The starting design was a 94-residue minibinder that laid a four-stranded sheet across a largely helical surface of its target, a catalytic lytic transglycosylase from Leptonema.

Target sequence: MNKNGRRTLKRGILTLTGLTAAGMMDMPEPARLTDPDQWFSKEQTLAHPDHDLLVTHIRAMNPKIEPGEDERLARIILKESAMLRVPATARIDGQPVDPVLFVTAVIETESSFDRKAVSSADARGYMQVMPATLLWIRDRSQMAVDPADIHETEVNLMLGVHYLSFLFDEFQDPALVALAYNAGPGNLRRGFYDPRYWMKVQRFYRTLKKKKAS

Starting binder: MITEKRKTIEINGNPVDIHVVMENGSEEELEELADEVEEELKKLEGDEEFEDVRFRLMVILDDEGELTIPFILEDPEDYEILQKLKKKFKKKFS

A model of the two together, with the target as the first chain:
Amino acid sequence: MNKNGRRTLKRGILTLTGLTAAGMMDMPEPARLTDPDQWFSKEQTLAHPDHDLLVTHIRAMNPKIEPGEDERLARIILKESAMLRVPATARIDGQPVDPVLFVTAVIETESSFDRKAVSSADARGYMQVMPATLLWIRDRSQMAVDPADIHETEVNLMLGVHYLSFLFDEFQDPALVALAYNAGPGNLRRGFYDPRYWMKVQRFYRTLKKKKAS
Amino acid sequence: MITEKRKTIEINGNPVDIHVVMENGSEEELEELADEVEEELKKLEGDEEFEDVRFRLMVILDDEGELTIPFILEDPEDYEILQKLKKKFKKKFS
């Protein structure tokens, strides 16, 4: 029986559509609150065509990663990337965006796959989530997250991917989404951004795409 | 090696910020790309469809020769108009 508390992380993605029109949110609660672990079981992620690519790439880029964490990160990338909202018209190098590769490229840009990364501005974990961003997402999505868990692999990626989806809703263009992830959407709109961030994400994305094709 | 140039021009009485970025480009190549972008934008002068559209434009030419041309909208309602412009720029500069 699914718990239908108002908490979990979910949101519903689906709920984002009608909800913003209605001014928000809530709840019916249904299978919508299907446990994410049930949705992407370990068996389903092991069978995913990108699983071995991700594990091999993560291990190569962070050889010091803790045993088992490379596989955990890969599974969670696959799970959370399935939730990423990417417009059908979004393109990188003229091709539809691959959400798995885009999320992986952002993680590599942000932390080099270091779960324990902390920036001087207090951005944390694989996707360098700011604590203020966690609180903002929690309040908007009624997601049941504890700020103390911001470094937990599943929590960090869930927050980062949720934030990427919000940015895709606002900007649609993957280059703008990446720049807004780094600089903040307000700063992007005011012209305060570093194009090198997007160039780094794009380069990691291309590397992954080439590895996938071989 | 990244070179970049920012410029503000006026189109239909509205400021438009241009940010041109090149990977491994010379200063001369950067100026040429910036001039071409400005020339294309100035063709919008007098176009009623674009009289009240405000945006910033970034043009990134990477070392593989790929152009990324994001438009940063002030007003989300202008998205479809700017998609037409984005397609025109991509066709011209691809």
């Amino acid at each position: 029986m699914n718990k239908n508390g108002r908490r979990t992380l979910k949101r519903g993605i689906l709920t984002l559509t009608g909800l913003t029109a209605a001014g928000m949110m809530d709840m019916p609660e249904p299978a919508r609150l299907t446990d994410p672990d049930q949705w992407f079981s370990k068996e389903q992620t092991l069978a995913h065509p990108d699983h071995d690519l991700l594990v091999t790439h993560i291990r190569a880029m962070n050889p010091k990663i803790e045993p088992g964490e490379d596989e955990r990160l890969a599974r969670i990338i696959l799970k959370e990337s399935a939730m990423l909202r990417v417009p059908a018209t979004a393109r990188i190098d003229g091709q539809p965006v691959d959400p798995v590769l885009f999320v992986t490229a952002v993680i590599e840009t942000e932390s080099s796959f270091d779960r324990k990364a902390v920036s001087s501005a207090d951005a944390r974990g694989y996707m360098q989530v700011m604590p203020a961003t966690l609180l903002w997402i929690r309040d908007r999505s009624q997601m049941a997250v504890d700020p103390a868990d911001i470094h937990e692999t599943e929590v960090n990626l869930m927050l980062g991917v949720h934030y990427l989806s919000f940015l895709f809703d606002e900007f649609q263009d993957p280059a703008l989404v990446a720049l807004a992830y780094n600089a903040g959407p307000g700063n992007l709109r005011r012209g305060f951004y570093d194009p090198r961030y997007w160039m780094k994400v794009q380069r990691f994305y291309r590397t992954l795409k080439k590895k996938k094709a071989s | 090696m990244i070179t970049e140039k920012r410029k503000t021009i006026e189109i239909n009485g509205n400021p438009v910020d241009i940010h041109v970025v090149m990977e491994n480009g010379s200063e001369e190549e950067l100026e040429e790309l910036a001039d071409e972008v400005e020339e294309e934008l100035k063709k919008l002068e007098g176009d009623e469809e674009f009289e009240d559209v405000r945006f910033r434009l970034m043009v990134i030419l990477d070392d593989e020769g790929e152009l990324t041309i994001p438009f940063i909208l002030e007003d989300p309602e202008d998205y479809e108009i700017l998609q037409k412009l984005k397609k025109k720029f991509k066709k011209k500069f691809s």

The sheet covered target L176, Y193, P195 and M199, while binder E23, D62 and E64 formed salt bridges with target R203, R206 and K210. All structures and outcomes were computed rather than measured, each effect coming from a comparison of modelled interfaces. Every round mutated the incumbent, the best binder so far.

Round 1 changed E to Q at position 66, I to T at 72, E to P at 80 and I to V at 81. Binder E66 lay near the like-charged target D93, and I72 touched target L176, L188, R189 and Y193. The set was predicted to weaken binding greatly. T72 kept only the two leucines, although proline may also have disrupted the binder's second helix.

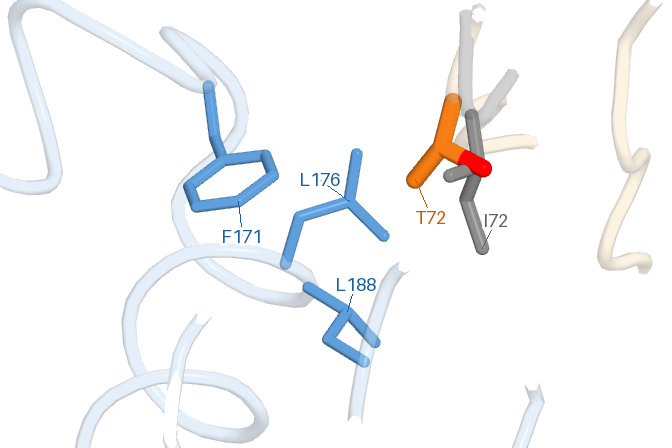
I to T at position 72 near target F171, L176 and L188, with the old side chain gray, the new one orange and target residues blue. In every panel, a dashed line is a polar contact in that particular model; some don't hold up in repeat predictions, and the text doesn't count them.

Round 2 combined E to V at position 23, P to L at 70, L to Q at 73 and K to L at 90. E23 had paired with target R203, P70 touched target L176, and the L73 backbone hydrogen-bonded to target R189. These mutations were expected to hurt badly. No reliable pose emerged, leaving the lost salt bridge as one possible cause.

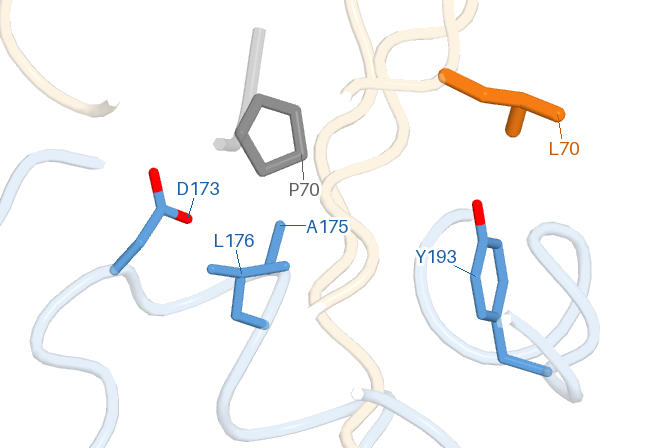
P to L at position 70, overlaid on the earlier pose near target D173, A175, L176 and Y193.

Round 3 tried V to N at position 21, R to H at 56, E to D at 64 and E to K at 74. The original residues met target P195, R189/G191, R206/K210 and, faintly, R189, respectively. Predicted binding weakened sharply. The binder could not be placed with confidence, perhaps because several contacts were disturbed together.

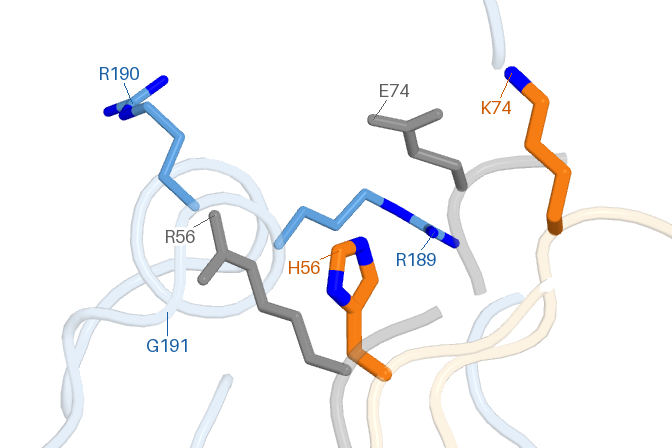
R to H at position 56 and E to K at 74, beside target R189, R190 and G191.

Round 4 made D to S at position 75, Q to K at 83, and K to A at both 86 and 90. Only K86 had a steady partner, target D173. The variant was predicted to bind far more weakly. Its pose was uncertain, and removing that salt bridge may have contributed.

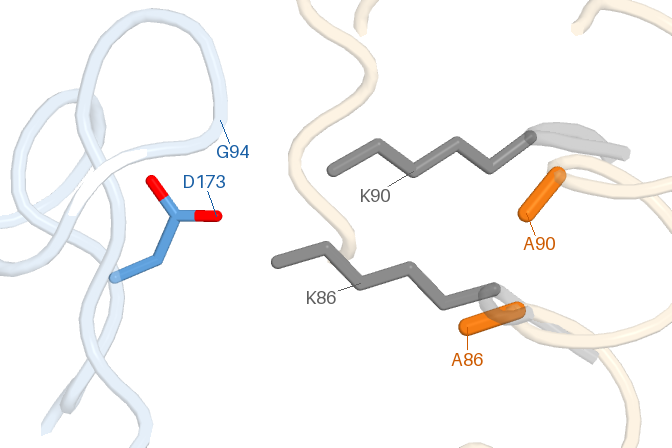
K to A at positions 86 and 90, overlaid on the earlier pose near target G94 and D173.

Round 5 introduced M to L at position 58, E to Q at 66, P to K at 76 and Q to N at 83. M58 had rested on target L179 and Y193, and E66 faced target D93. Together they were predicted to strengthen binding greatly, and the variant became the incumbent. In a shifted pose, L58 retained target Y193, binder K76 and E4 paired with target E170 and R196, and binder K86 lost its salt bridge. Relieved repulsion at 66 and the new charge pairs plausibly helped, though no mutation was isolated.

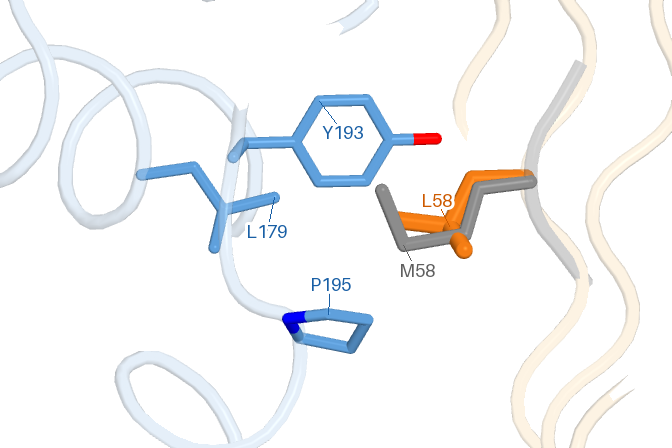
M to L at position 58, near target L179, Y193 and P195.

Round 6 changed L to D at position 41, V to W at 53, Q to Y at 66 and L to V at 85. Of these, only Q66 reached the target, grazing its D93 and R206. The combination was expected to hurt severely. No dependable pose was found, and aspartate replacing a helical leucine may have destabilized the binder's core.

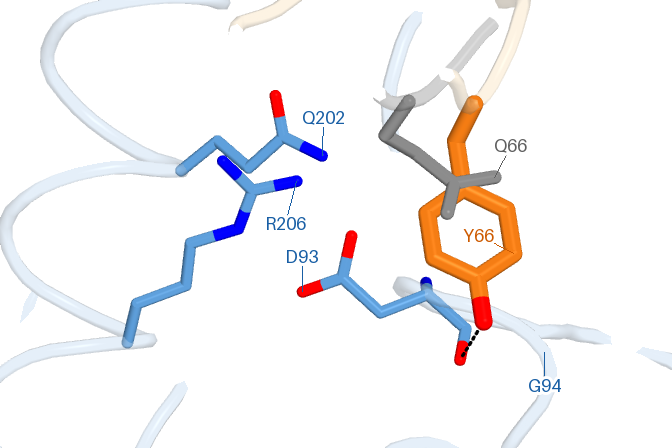
Q to Y at position 66, near target D93, G94, Q202 and R206.

Round 7 brought E to D at position 51, I to P at 60 and D to E at 78, where only I60 had a contact, target M199. Binding was predicted to weaken greatly, with no trustworthy pose. Proline, lacking a backbone NH, probably disturbed the third strand.

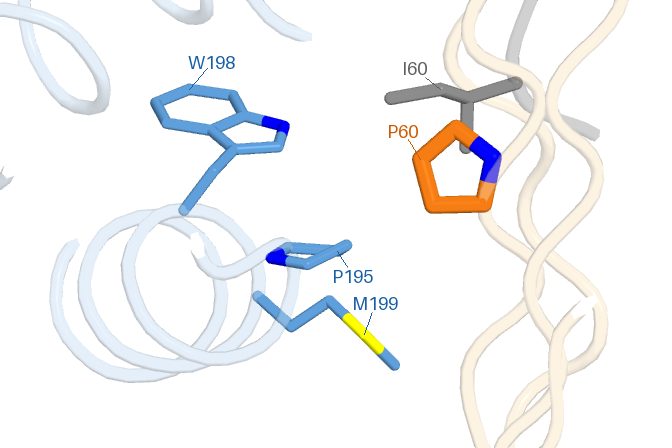
I to P at position 60, beside target P195, W198 and M199.

Round 8 made P to S at position 70, I to T at 72 and Y to F at 79. P70 and I72 shared target L176, I72 also met target L188 and Y193, and Y79 hydrogen-bonded to the backbone of target E170. The trio was expected to help and was carried forward. The pose shifted: S70 and the unchanged T68 hydrogen-bonded to target D173 and W198, T72 met target R189, and F79 lay against target E170 and Q172. The new bonds may have outweighed the salt bridges lost by binder E4 and K76.

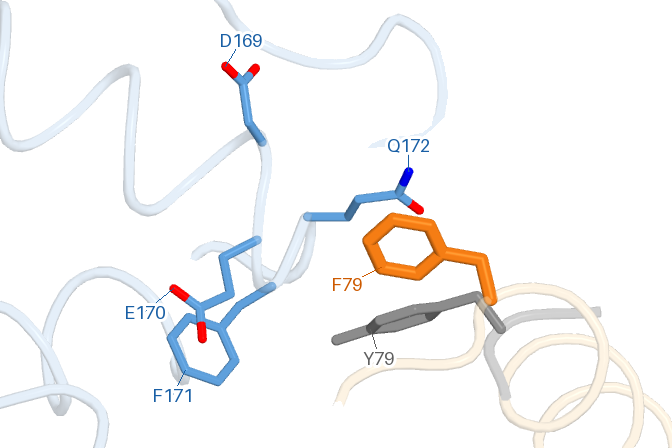
Y to F at position 79, alongside target D169, E170, F171 and Q172.

Round 9 tested I to L at position 2, L to I at 58, F to I at 71 and T to N at 72. These had touched target R196/M199, Y193, L176 (lightly) and R189, respectively. Predicted binding fell steeply. The fourth strand now paired with the backbone of target I13, T17 and L19, while binder I60 and T68 lost target M199 and W198, apparently a poor exchange.

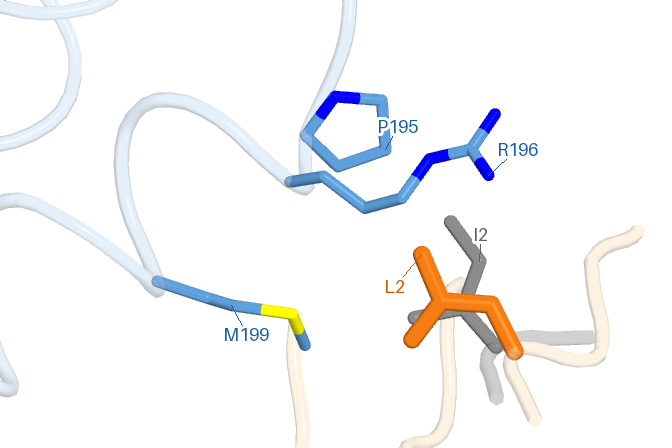
I to L at position 2, near target P195, R196 and M199.

Round 10 changed I to L at position 60, E to Y at 64 and E to Q at 74. I60 had covered target M199, E64 met target R206 and paired with target K210, and E74 brushed target R189. The mutations were expected to hurt. The binder adopted a different pose with Y64 against target D93 and G94, suggesting that the acid had helped to orient it.

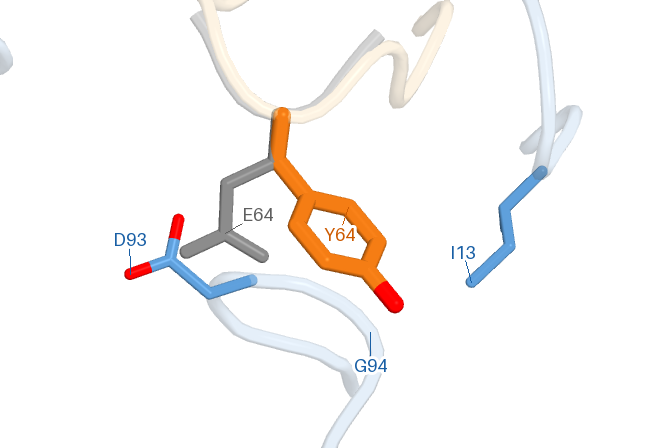
E to Y at position 64, near target I13, D93 and G94.

Round 11 altered residues without steady target contacts: T to V at position 3, L to F at 33, K to E at 87 and F to L at 89. This set was predicted to strengthen binding and gave the next incumbent. The new residues also stayed off the target. Binder D62 no longer crowded target D93, but E64 lost target K210 and F79 lost target E170, so the contacts did not clearly explain the gain.

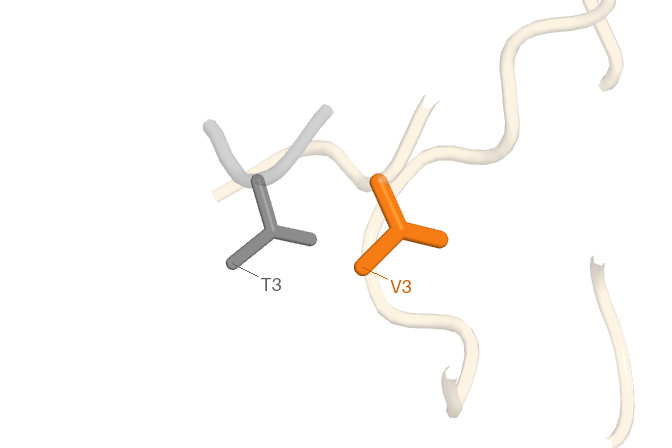
T to V at position 3, with no target residue close enough to draw.

Round 12 combined D to K at position 35, Q to F at 66 and T to V at 72. Q66 had leaned on target R206, and T72 on target R189. Predicted binding was essentially unchanged, and the incumbent stayed. F66 added target D93 and V72 added target L176 and L188, so extra packing brought no evident net benefit.

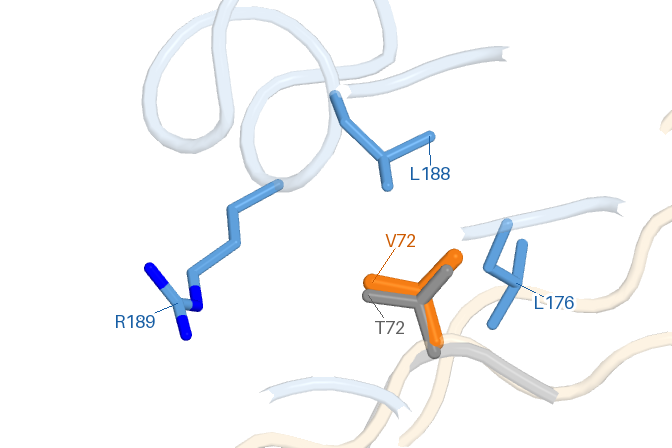
T to V at position 72, beside target L176, L188 and R189.

Round 13 tried I to L at position 2, R to Y at 56, F to L at 71 and L to V at 73. I2 had touched target R196 and M199, R56 met target G191, and the others made only glancing contacts. A large loss of binding was predicted. L2 kept its partners, but Y56 had none and binder T72 lost target R189, which suggested that arginine had supported this edge.

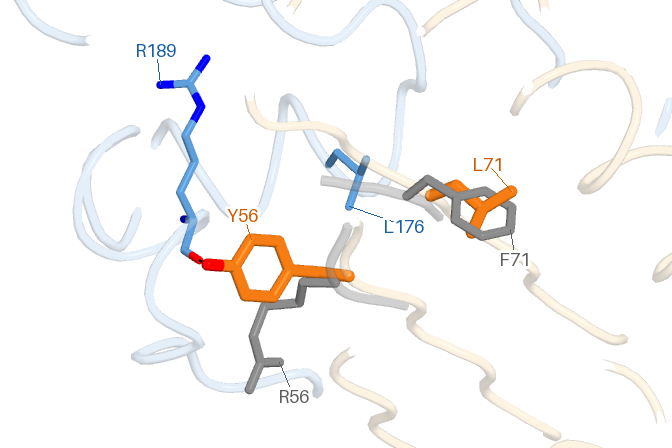
R to Y at position 56 and F to L at 71, with target L176 and R189.

Round 14 made E to W at position 4, T to Y at 72 and F to H at 79. E4 had skimmed target P195, while T72 and F79 rested on target R189 and Q172. The changes were expected to hurt greatly. Y72 added target F171, but W4 found no partner and H79 scarcely reached target Q172, so looser packing there may have contributed.

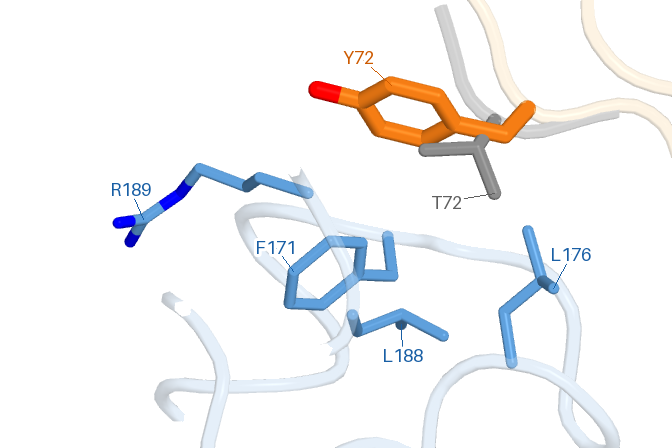
T to Y at position 72, among target F171, L176, L188 and R189.

Round 15 introduced V to Y at position 21, E to Y at 23 and Q to Y at 66, which had contacted target P195, M199/R203 and R206, respectively. The tyrosines were predicted to weaken binding. All lay against the target, but the salt bridge to its R203 vanished and binder I2 lost its contacts, possibly displaced by the added bulk.

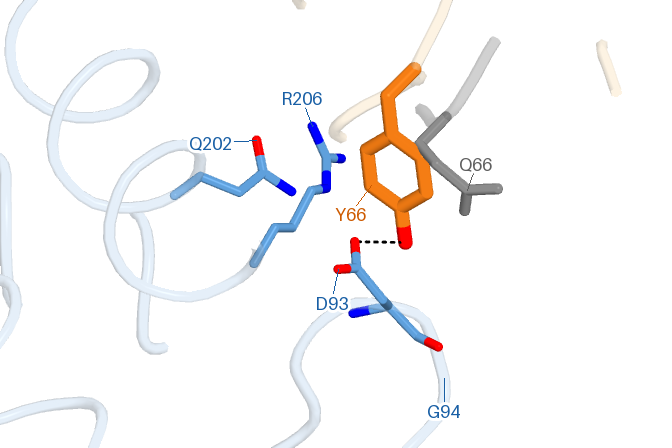
Q to Y at position 66, beside target D93, G94, Q202 and R206.

The best design overall came from round 11 and carried the mutations of rounds 5, 8 and 11. Its interface was modelled confidently, and it was predicted to bind far more strongly than the starting design.

Final binder: MIVEKRKTIEINGNPVDIHVVMENGSEEELEEFADEVEEELKKLEGDEEFEDVRFRLLVILDDEGQLTISFTLEDKEDFEILNKLKEKLKKKFS

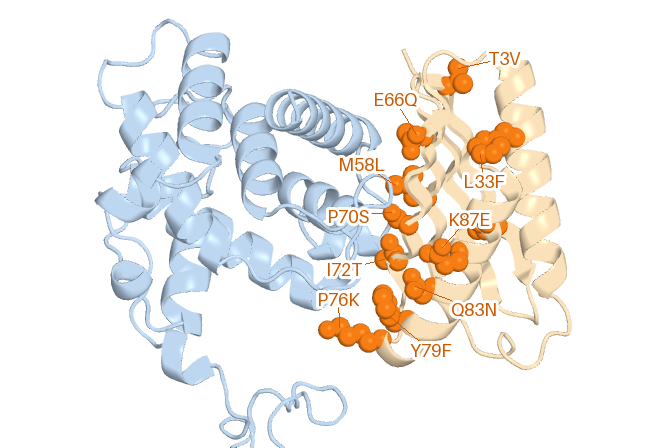
The final complex, with the target pale blue, the binder pale orange and side chains that differ from the start as orange spheres.

For this target, the predictions favored an intact sheet with aliphatic side chains at binder positions 2, 21, 58 and 60, joined by H19, over target Y193, P195 and M199. Around that patch they favored acids at 23, 62 and 64 facing target R203 and R206, a neutral residue at 66, and arginines at 6 and 56 beside target G191. The preferred design also placed small hydroxyl side chains at 68 and 70 against target W198 and D173, phenylalanine at 79 on target Q172, and lysines at 76 and 86 paired with target E170 and D173. Position 72 accommodated threonine or valine. Because mutations always came in groups, these individual preferences remained inferences. The predictions disfavored sets that put proline within a strand or helix, charged a likely core position, or traded the binder's charged contacts for aromatic bulk.